Designing a minibinder against a Mesorhizobium DUF6455 protein

The site on this target, a DUF6455 domain-containing protein from Mesorhizobium, poses a mixed chemical problem. Its helices display greasy side chains among threonines and charges of both signs, so a binder has to cover nonpolar surface without stranding polar groups away from water.

Target sequence: MTFLDYLISADARTTLMDRMMRKLGVDRQLKVVADHTAVTKRAVDRCRSCGHQDECSVWLDEHQQADNPPDYCRNSDLIARLRHAAGQR

Starting binder, 66 residues: SPLDRIIRKAEEKASEFSEDDRRLLSQMIDKLRRAAEAEDPDKLAFLMFEFRQAVRQRDFEAFLDL

Folding the sequences together gives this model.
């Protein structure tokens, strides 16, 4: 994989992660959690290793709102914790 | 490049920013470009994600502290 190929993939994956966090209403909560930098780096790594990029993109296009990410999302546990924390504020 | 695209999108939104915020944005862009020059893929992906958040939420100084 060339560095350009990596940049293209990283751009696509971080764009999908941004869209997912916003659609599920957890983007602000992600910024205020303890160890935000470490949490976010791990979340980005999970999204980069995910094999469901096209499926994820289609899901995001088809759902204007959602309470849960799709079943294959490797950040589903993180998102559930963020939604719970956001609800307690 | 994807990096240039992300930077261009931020510069388009910068018409809404104050002069001080535009200065901070320029520093953020420099930080992102330095990560790209270092060819550190994991750091760059992280900073690309954080850059979008910082521009949208106007959290420029938080990004610069990363």
């Amino acid at each position: 994989m060339t560095f350009l190929d990596y940049l293209i993939s990283a751009d696509a994956r971080t764009t999908l992660m941004d869209r997912m966090m916003r659609k599920l209403g957890v983007d602000r909560q992600l910024k205020v959690v303890a160890d935000h930098t470490a949490v976010t780096k791990r979340a980005v790594d999970r999204c980069r290793s995910c094999g469901h990029q096209d499926e994820c993109s289609v899901w995001l296009d088809e759902h204007q709102q959602a309470d849960n990410p799709p079943d294959y999302c490797r950040n589903s546990d993180l998102i559930a914790r963020l939604r719970h924390a956001a609800g307690q504020r | 490049s994807p990096l240039d695209r992300i930077i261009r999108k931020a510069e388009e939104k910068a018409s809404e920013f104050s002069e001080d915020d535009r200065r901070l944005l320029s520093q953020m862009i420099d930080k992102l470009r330095r990560a790209a020059e270092a060819e550190d893929p994991d750091k760059l992906a992280f900073l690309m994600f954080e850059f979008r958040q910082a521009v949208r939420q106007r959290d420029f100084e938080a990004f610069l502290d990363l």

All structures and outcomes here are predictions from a structural model, unverified by experiment. Each variant is built on and compared with the baseline, meaning the best design so far.

Variant 1. Problem: The binder's Phe49, on helix 3, rests against the target's Thr14, Met17, Asp18, Leu30, Thr40 and Val44. Does F49I make a better binder? Solution: No, a far worse one is predicted, and Phe49 stays. No reliable bound structure emerges. A shorter, branched side chain probably cannot fill the space that the ring occupies.

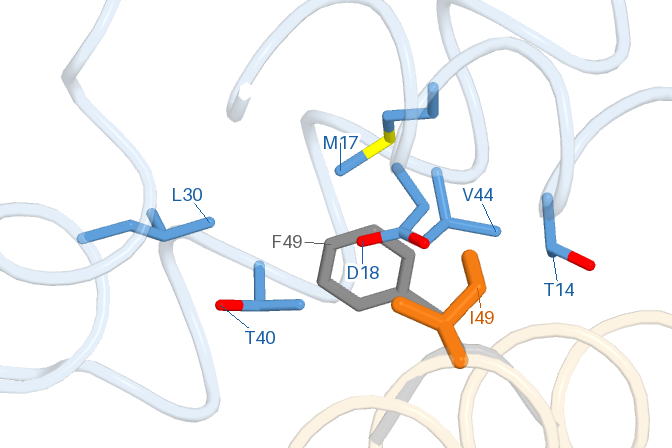
F49I overlaid on the earlier pose, with the old side chain gray, the new one orange, and target residues including Met17, Leu30 and Val44 blue. Only one of the repeated predictions is pictured each time, with dashes for its possible hydrogen bonds; the discussion ignores those that don't recur across predictions.

Variant 2. Problem: On binder helix 3, Arg52 forms a salt bridge with target Asp11 and hydrogen bonds to its backbone, Thr14 and Thr15. Binder Arg56 pairs with target Asp18 but lies against the like-charged Arg22. With R52N and R56W, would binding suffer? Solution: Yes, predicted binding suffers badly, and the binder's placement becomes uncertain. Losing both salt bridges is a plausible cause, though neither replacement can be blamed alone.

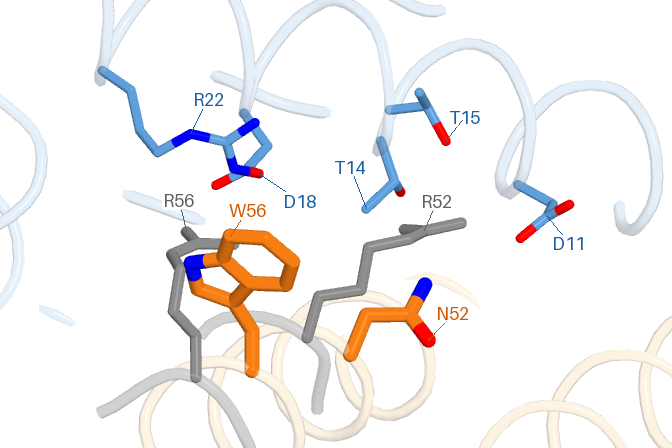
R52N and R56W beside target Asp11, Thr14, Thr15, Asp18 and Arg22.

Variant 3. Problem: Arg5, on binder helix 1, pairs with target Asp11, while binder Phe49 occupies the largely nonpolar patch around target Met17. Is binding up, down or flat after R5I and F49M? Solution: Far down in the prediction, with no trustworthy complex. The cost may come from the lost charge pair, from trading a rigid ring for a flexible chain, or from both.

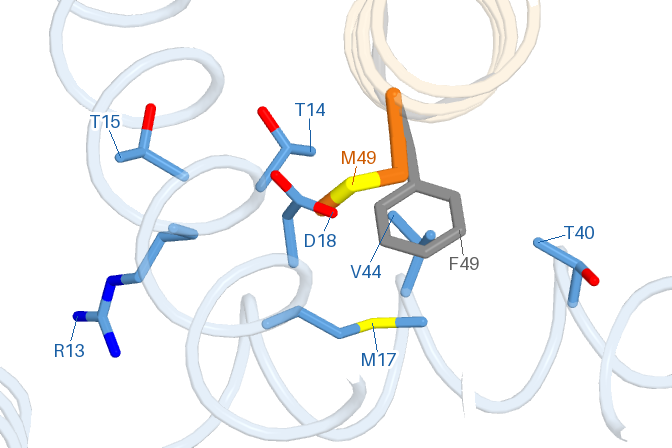
F49M overlaid on the earlier pose, near target Thr14, Met17, Thr40 and Val44.

Variant 4. Problem: On binder helix 3, Glu50 hydrogen bonds to target His36, and Gln57 grazes target Asp27, Arg28 and Lys31. Do E50Y and Q57N improve the binder? Solution: No, it is predicted to be worse. Tyr50 hydrogen bonds to target His36 and Thr40, and Asn57 only brushes target Lys31. Binder Phe49 loses touch with target Val44, which suggests that the new bonds come at a cost in packing.

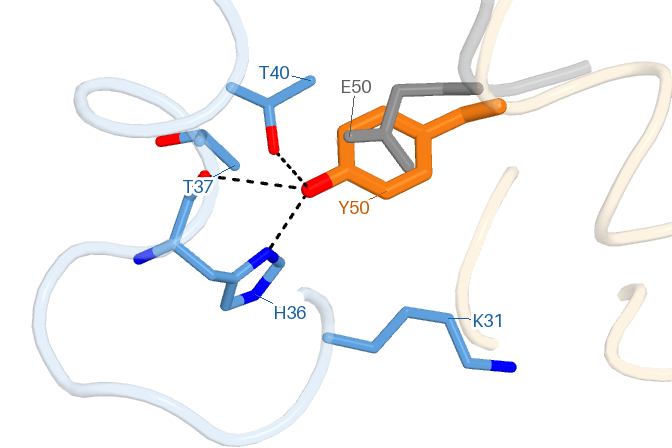
E50Y with target Lys31, His36, Thr37 and Thr40.

Variant 5. Problem: Binder Arg5 pairs with target Asp11, and Gln53, on binder helix 3, just reaches target Asp18 and Asp27. Would R5Y with Q53R hurt binding? Solution: Yes, severely, in the model, which finds no convincing way to seat the binder. An arginine near two aspartates looks attractive, but it may fit poorly or fail to repay the lost salt bridge.

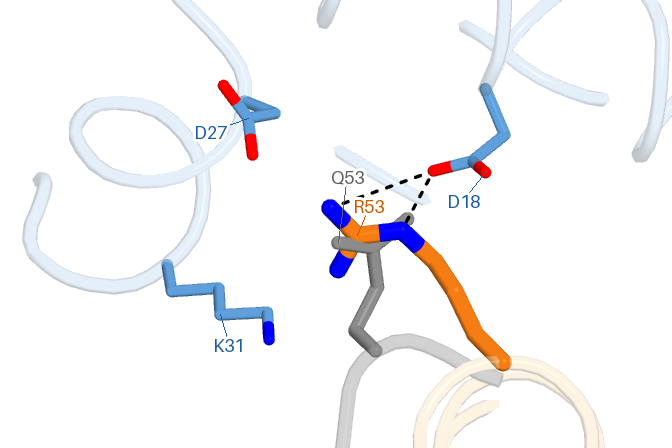
Q53R with target Asp18, Asp27 and Lys31.

Variant 6. Problem: Binder Arg52 ties together target Asp11, Thr14 and Thr15. Up, down or flat: binding after R52L alone? Solution: Down, as computed, and the bound arrangement is in doubt. Leucine offers neither a charge nor side-chain hydrogen bonds, so it likely leaves this polar cluster unsatisfied.

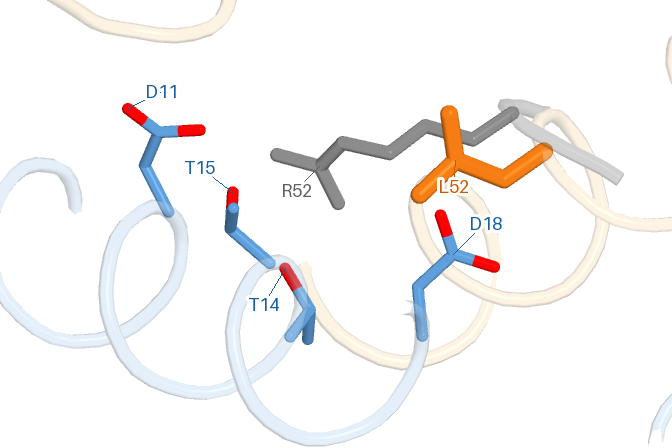
R52L overlaid on the earlier pose, with target Asp11, Thr14, Thr15 and Asp18.

Variant 7. Problem: Pro41, in the binder loop before helix 3, leans on target Tyr6 and hydrogen bonds to it through the backbone. Does P41K make a better binder? Solution: Yes, a far better one is predicted, and it becomes the baseline. Lysine keeps both interactions and also lies against target Phe3, while the backbone of binder Ala45 gains a hydrogen bond to Tyr6. Lysine's long hydrocarbon stem may suit these rings, and removing proline may let the loop settle.

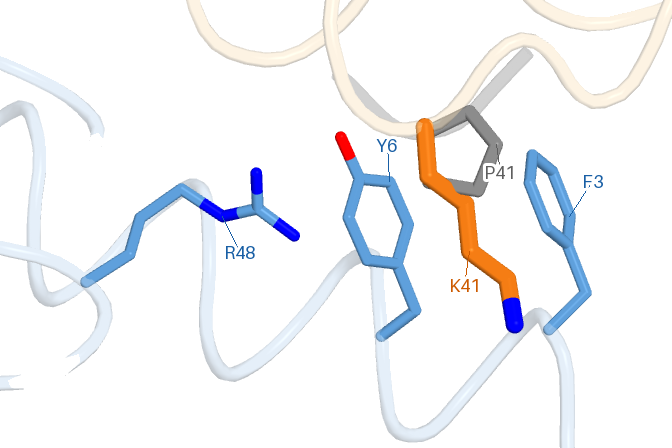
P41K with target Phe3, Tyr6 and Arg48.

Variant 8. Problem: Binder Arg52 still engages target Asp11, Thr14 and Thr15, and binder Arg56 sits by target Asp18 and Arg22. Would binding suffer with R52K and R56N? Solution: No, predicted binding actually improves, and both replacements join P41K in the baseline. Lys52 keeps those partners, bonds to the Asp11 backbone and touches Asp18, while Asn56 hydrogen bonds to Asp18. Binder Gln57 also gains a bond to the backbone of target Asp27. Relief of repulsion from Arg22 may help, but the two replacements cannot be credited separately.

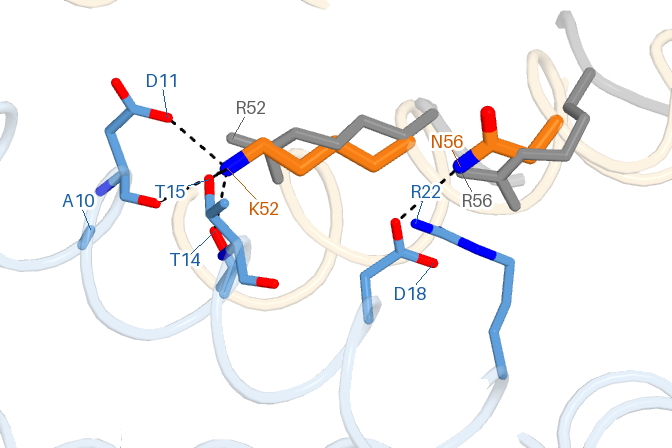
R52K and R56N with target Asp11, Thr14, Thr15, Asp18 and Arg22.

Variant 9. Problem: The binder's loop residue Glu39 lies against target Phe3. Does binding rise, fall or stay flat after E39D? Solution: It falls steeply in the prediction, leaving no dependable complex. The charge is unchanged, so glutamate's extra carbon probably matters, either for reaching the ring or for shaping the loop.

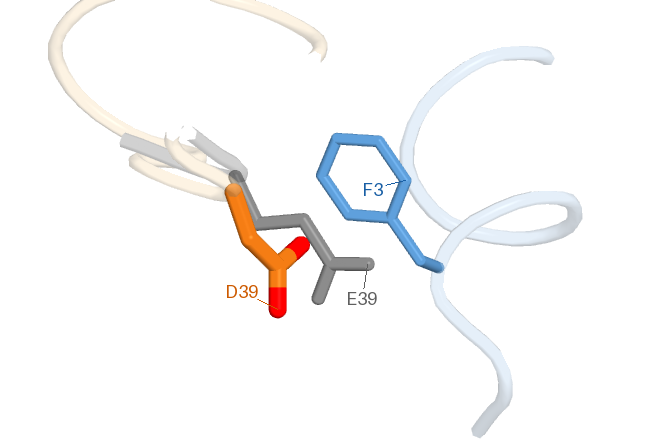
E39D overlaid on the earlier pose, beside target Phe3.

Variant 10. Problem: Binder Lys52 contacts target Asp11, Thr14, Thr15 and Asp18. Does K52H improve the binder? Solution: No, it is predicted to be much worse. Histidine touches Thr14 and Asp18 and bonds to Thr15, but the Asp11 salt bridge disappears, as does the bond from binder Ala45 to target Tyr6. A short, mostly neutral ring seems a poor substitute for a long cation.

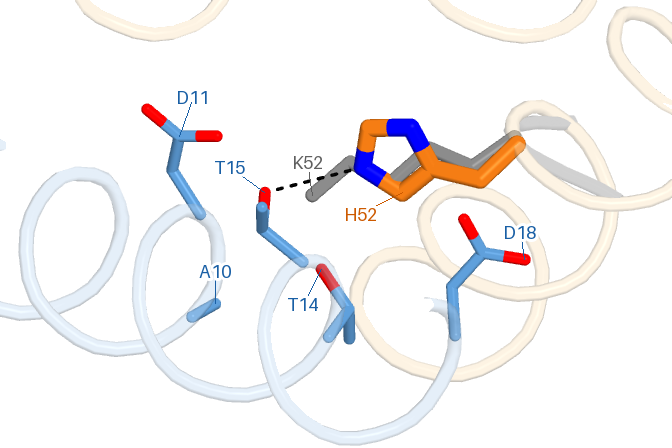
K52H with target Asp11, Thr14, Thr15 and Asp18.

Variant 11. Problem: Binder Glu50 now pairs with target Lys31 besides bonding to His36, and binder Lys52 holds the cluster around target Asp11. Would E50Y with K52R weaken binding? Solution: Yes, greatly, according to the model. Tyr50 contacts Lys31 and His36 without a salt bridge. Arg52 pairs with Asp11 but misses its backbone, and binder Asn56 loses its bond to target Asp18. These polar losses may add up, though each replacement's share is unknown.

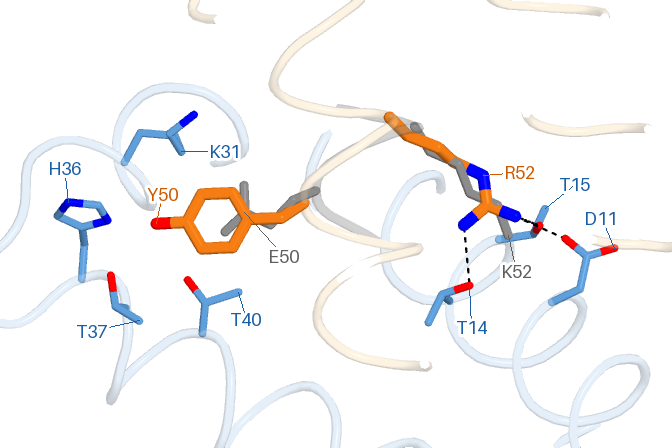
E50Y and K52R with target Asp11, Thr14, Thr15, Lys31 and His36.

Variant 12. Problem: Binder Phe49 remains nestled among target Met17, Leu30, Val44 and their neighbors. Up, down or flat: binding after F49L? Solution: Far down, by prediction, with no credible docking. Leucine fares like isoleucine, which suggests that greasiness is not enough and that the ring's size and flatness matter.

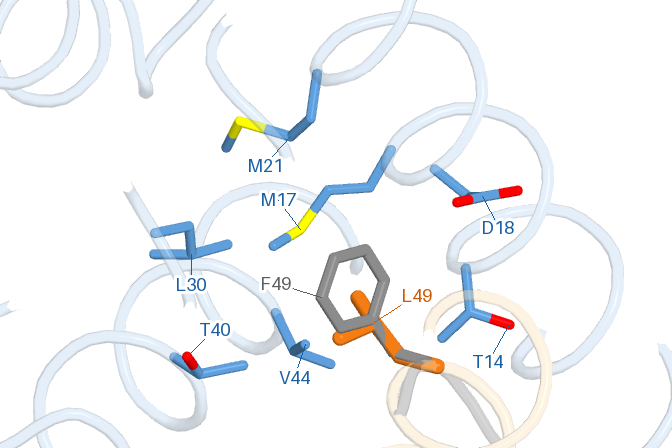
F49L overlaid on the earlier pose, among target Met17, Met21, Leu30 and Val44.

Variant 13. Problem: Phe46, on binder helix 3, covers target Thr37, Thr40 and Lys41. Does F46L make a better binder? Solution: No, predicted binding is about the same, so the baseline keeps Phe46. Leucine gives up Thr37 but retains the other contacts, and binder Asp59 gains a salt bridge to target Lys31. This spot apparently accepts nonpolar bulk without a ring.

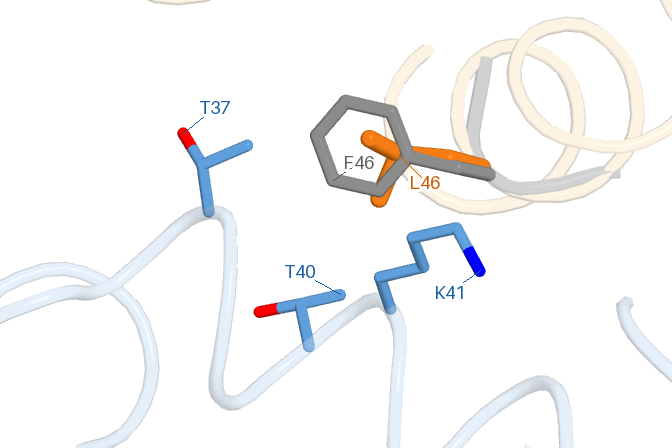
F46L with target Thr37, Thr40 and Lys41.

Variant 14. Problem: Binder Glu50 engages target Lys31 and His36, while binder Gln53 skims the target around Met21, Leu30 and Lys31. Would binding suffer with E50Y and Q53M? Solution: No, it is expected to hold roughly steady, and the baseline stands. Both new side chains press against Lys31, which also gains a hydrogen bond from binder Gln57 and a salt bridge from binder Asp59. These may compensate for the missing glutamate.

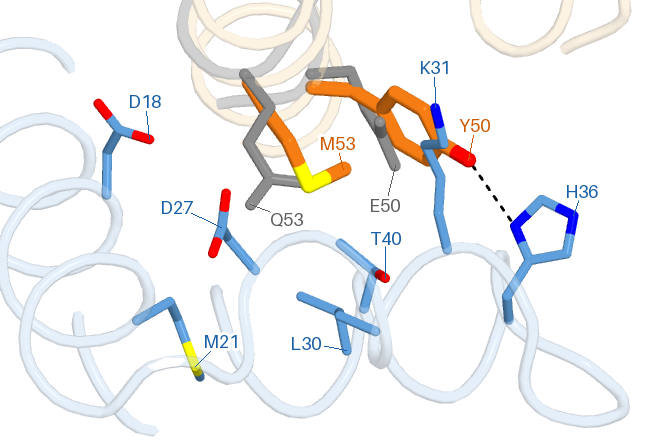
E50Y and Q53M with target Met21, Leu30, Lys31 and His36.

Variant 15. Problem: Binder Glu50 bonds to target His36 and Lys31, and Ala62, on binder helix 4, scarcely reaches that lysine. Is binding up, down or flat after E50Y and A62I? Solution: Sharply down in the model, with no clear bound structure to explain why. Tyrosine is tolerated alongside Q53M, so the cause here may be isoleucine's bulk or an uncompensated loss of the salt bridge.

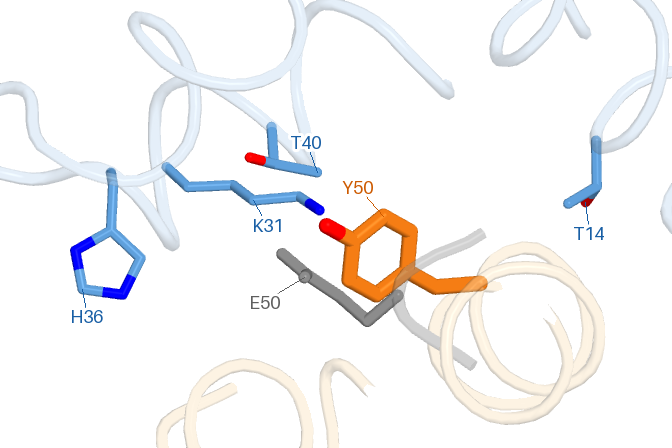
E50Y with target Thr14, Lys31, His36 and Thr40.

Variant 16. Problem: The binder's loop residue Asp42 has no lasting contact with the target in the baseline. Does D42A improve the binder? Solution: No, a worse one is predicted. Alanine only grazes target Tyr6, and binder Leu44 and Ala45 both lose their hold on that residue. Aspartate often stabilizes the start of a helix, so it may help position these neighbors.

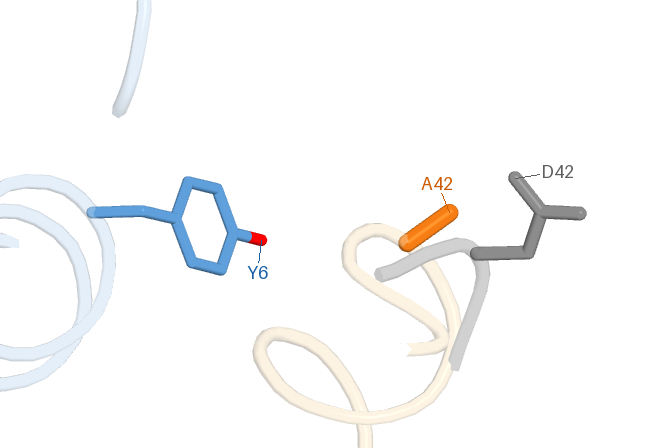
D42A beside target Tyr6.

Variant 17. Problem: Binder Phe49 fills the patch around target Met17, and its neighbor Glu50 engages target Lys31 and His36. Would F49S with E50Q harm binding? Solution: Yes, the predicted harm is large, and the binder cannot be placed with confidence. Losing the ring is the likelier cause, given the other replacements at position 49, although the lost charge may contribute.

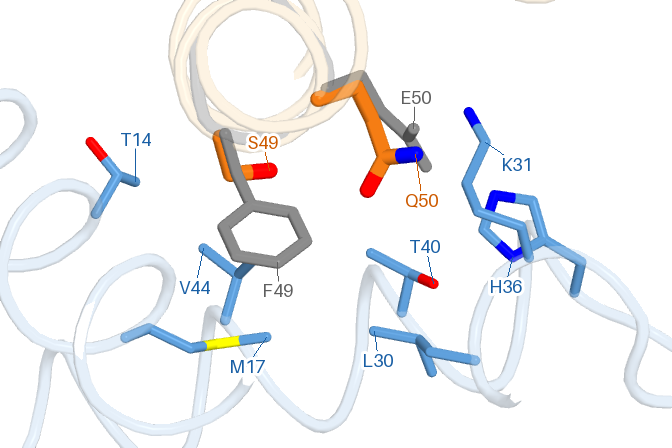
F49S and E50Q overlaid on the earlier pose, with target Met17, Leu30, Lys31 and His36.

The best design overall is variant 8, which carries P41K, R52K and R56N and is predicted to bind far better than the starting design.

Final sequence: SPLDRIIRKAEEKASEFSEDDRRLLSQMIDKLRRAAEAEDKDKLAFLMFEFKQAVNQRDFEAFLDL

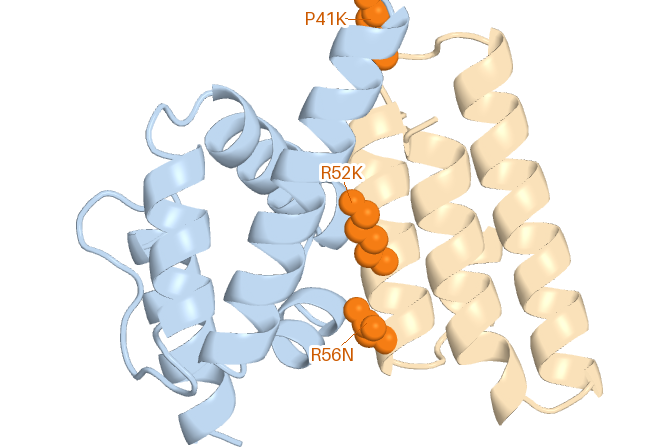
The final complex, with the target pale blue, the binder pale orange and the side chains that differ from the start as orange spheres.

What does this target want from a binder? The predictions favor a helix that sets phenylalanine at position 49 against target Met17, Leu30 and Val44, and a long, positive side chain at 52 against target Asp11, Thr14 and Thr15. The best combination tried has lysine there and a neutral asparagine at 56, bonding to target Asp18. In the binder's loop, they favor lysine over proline at 41, beside target Phe3 and Tyr6, with Glu39 and Asp42 retained.

There is some freedom at binder position 46, which accepts leucine. Glutamate is the safer choice at 50, where tyrosine breaks even only alongside Q53M. Binder Arg5 seems worth keeping, though it is never replaced alone. The predictions weigh against smaller or nonaromatic residues at 49, uncharged ones at 52, and trimming the loop's acidic side chains, even one with no steady contact with the target.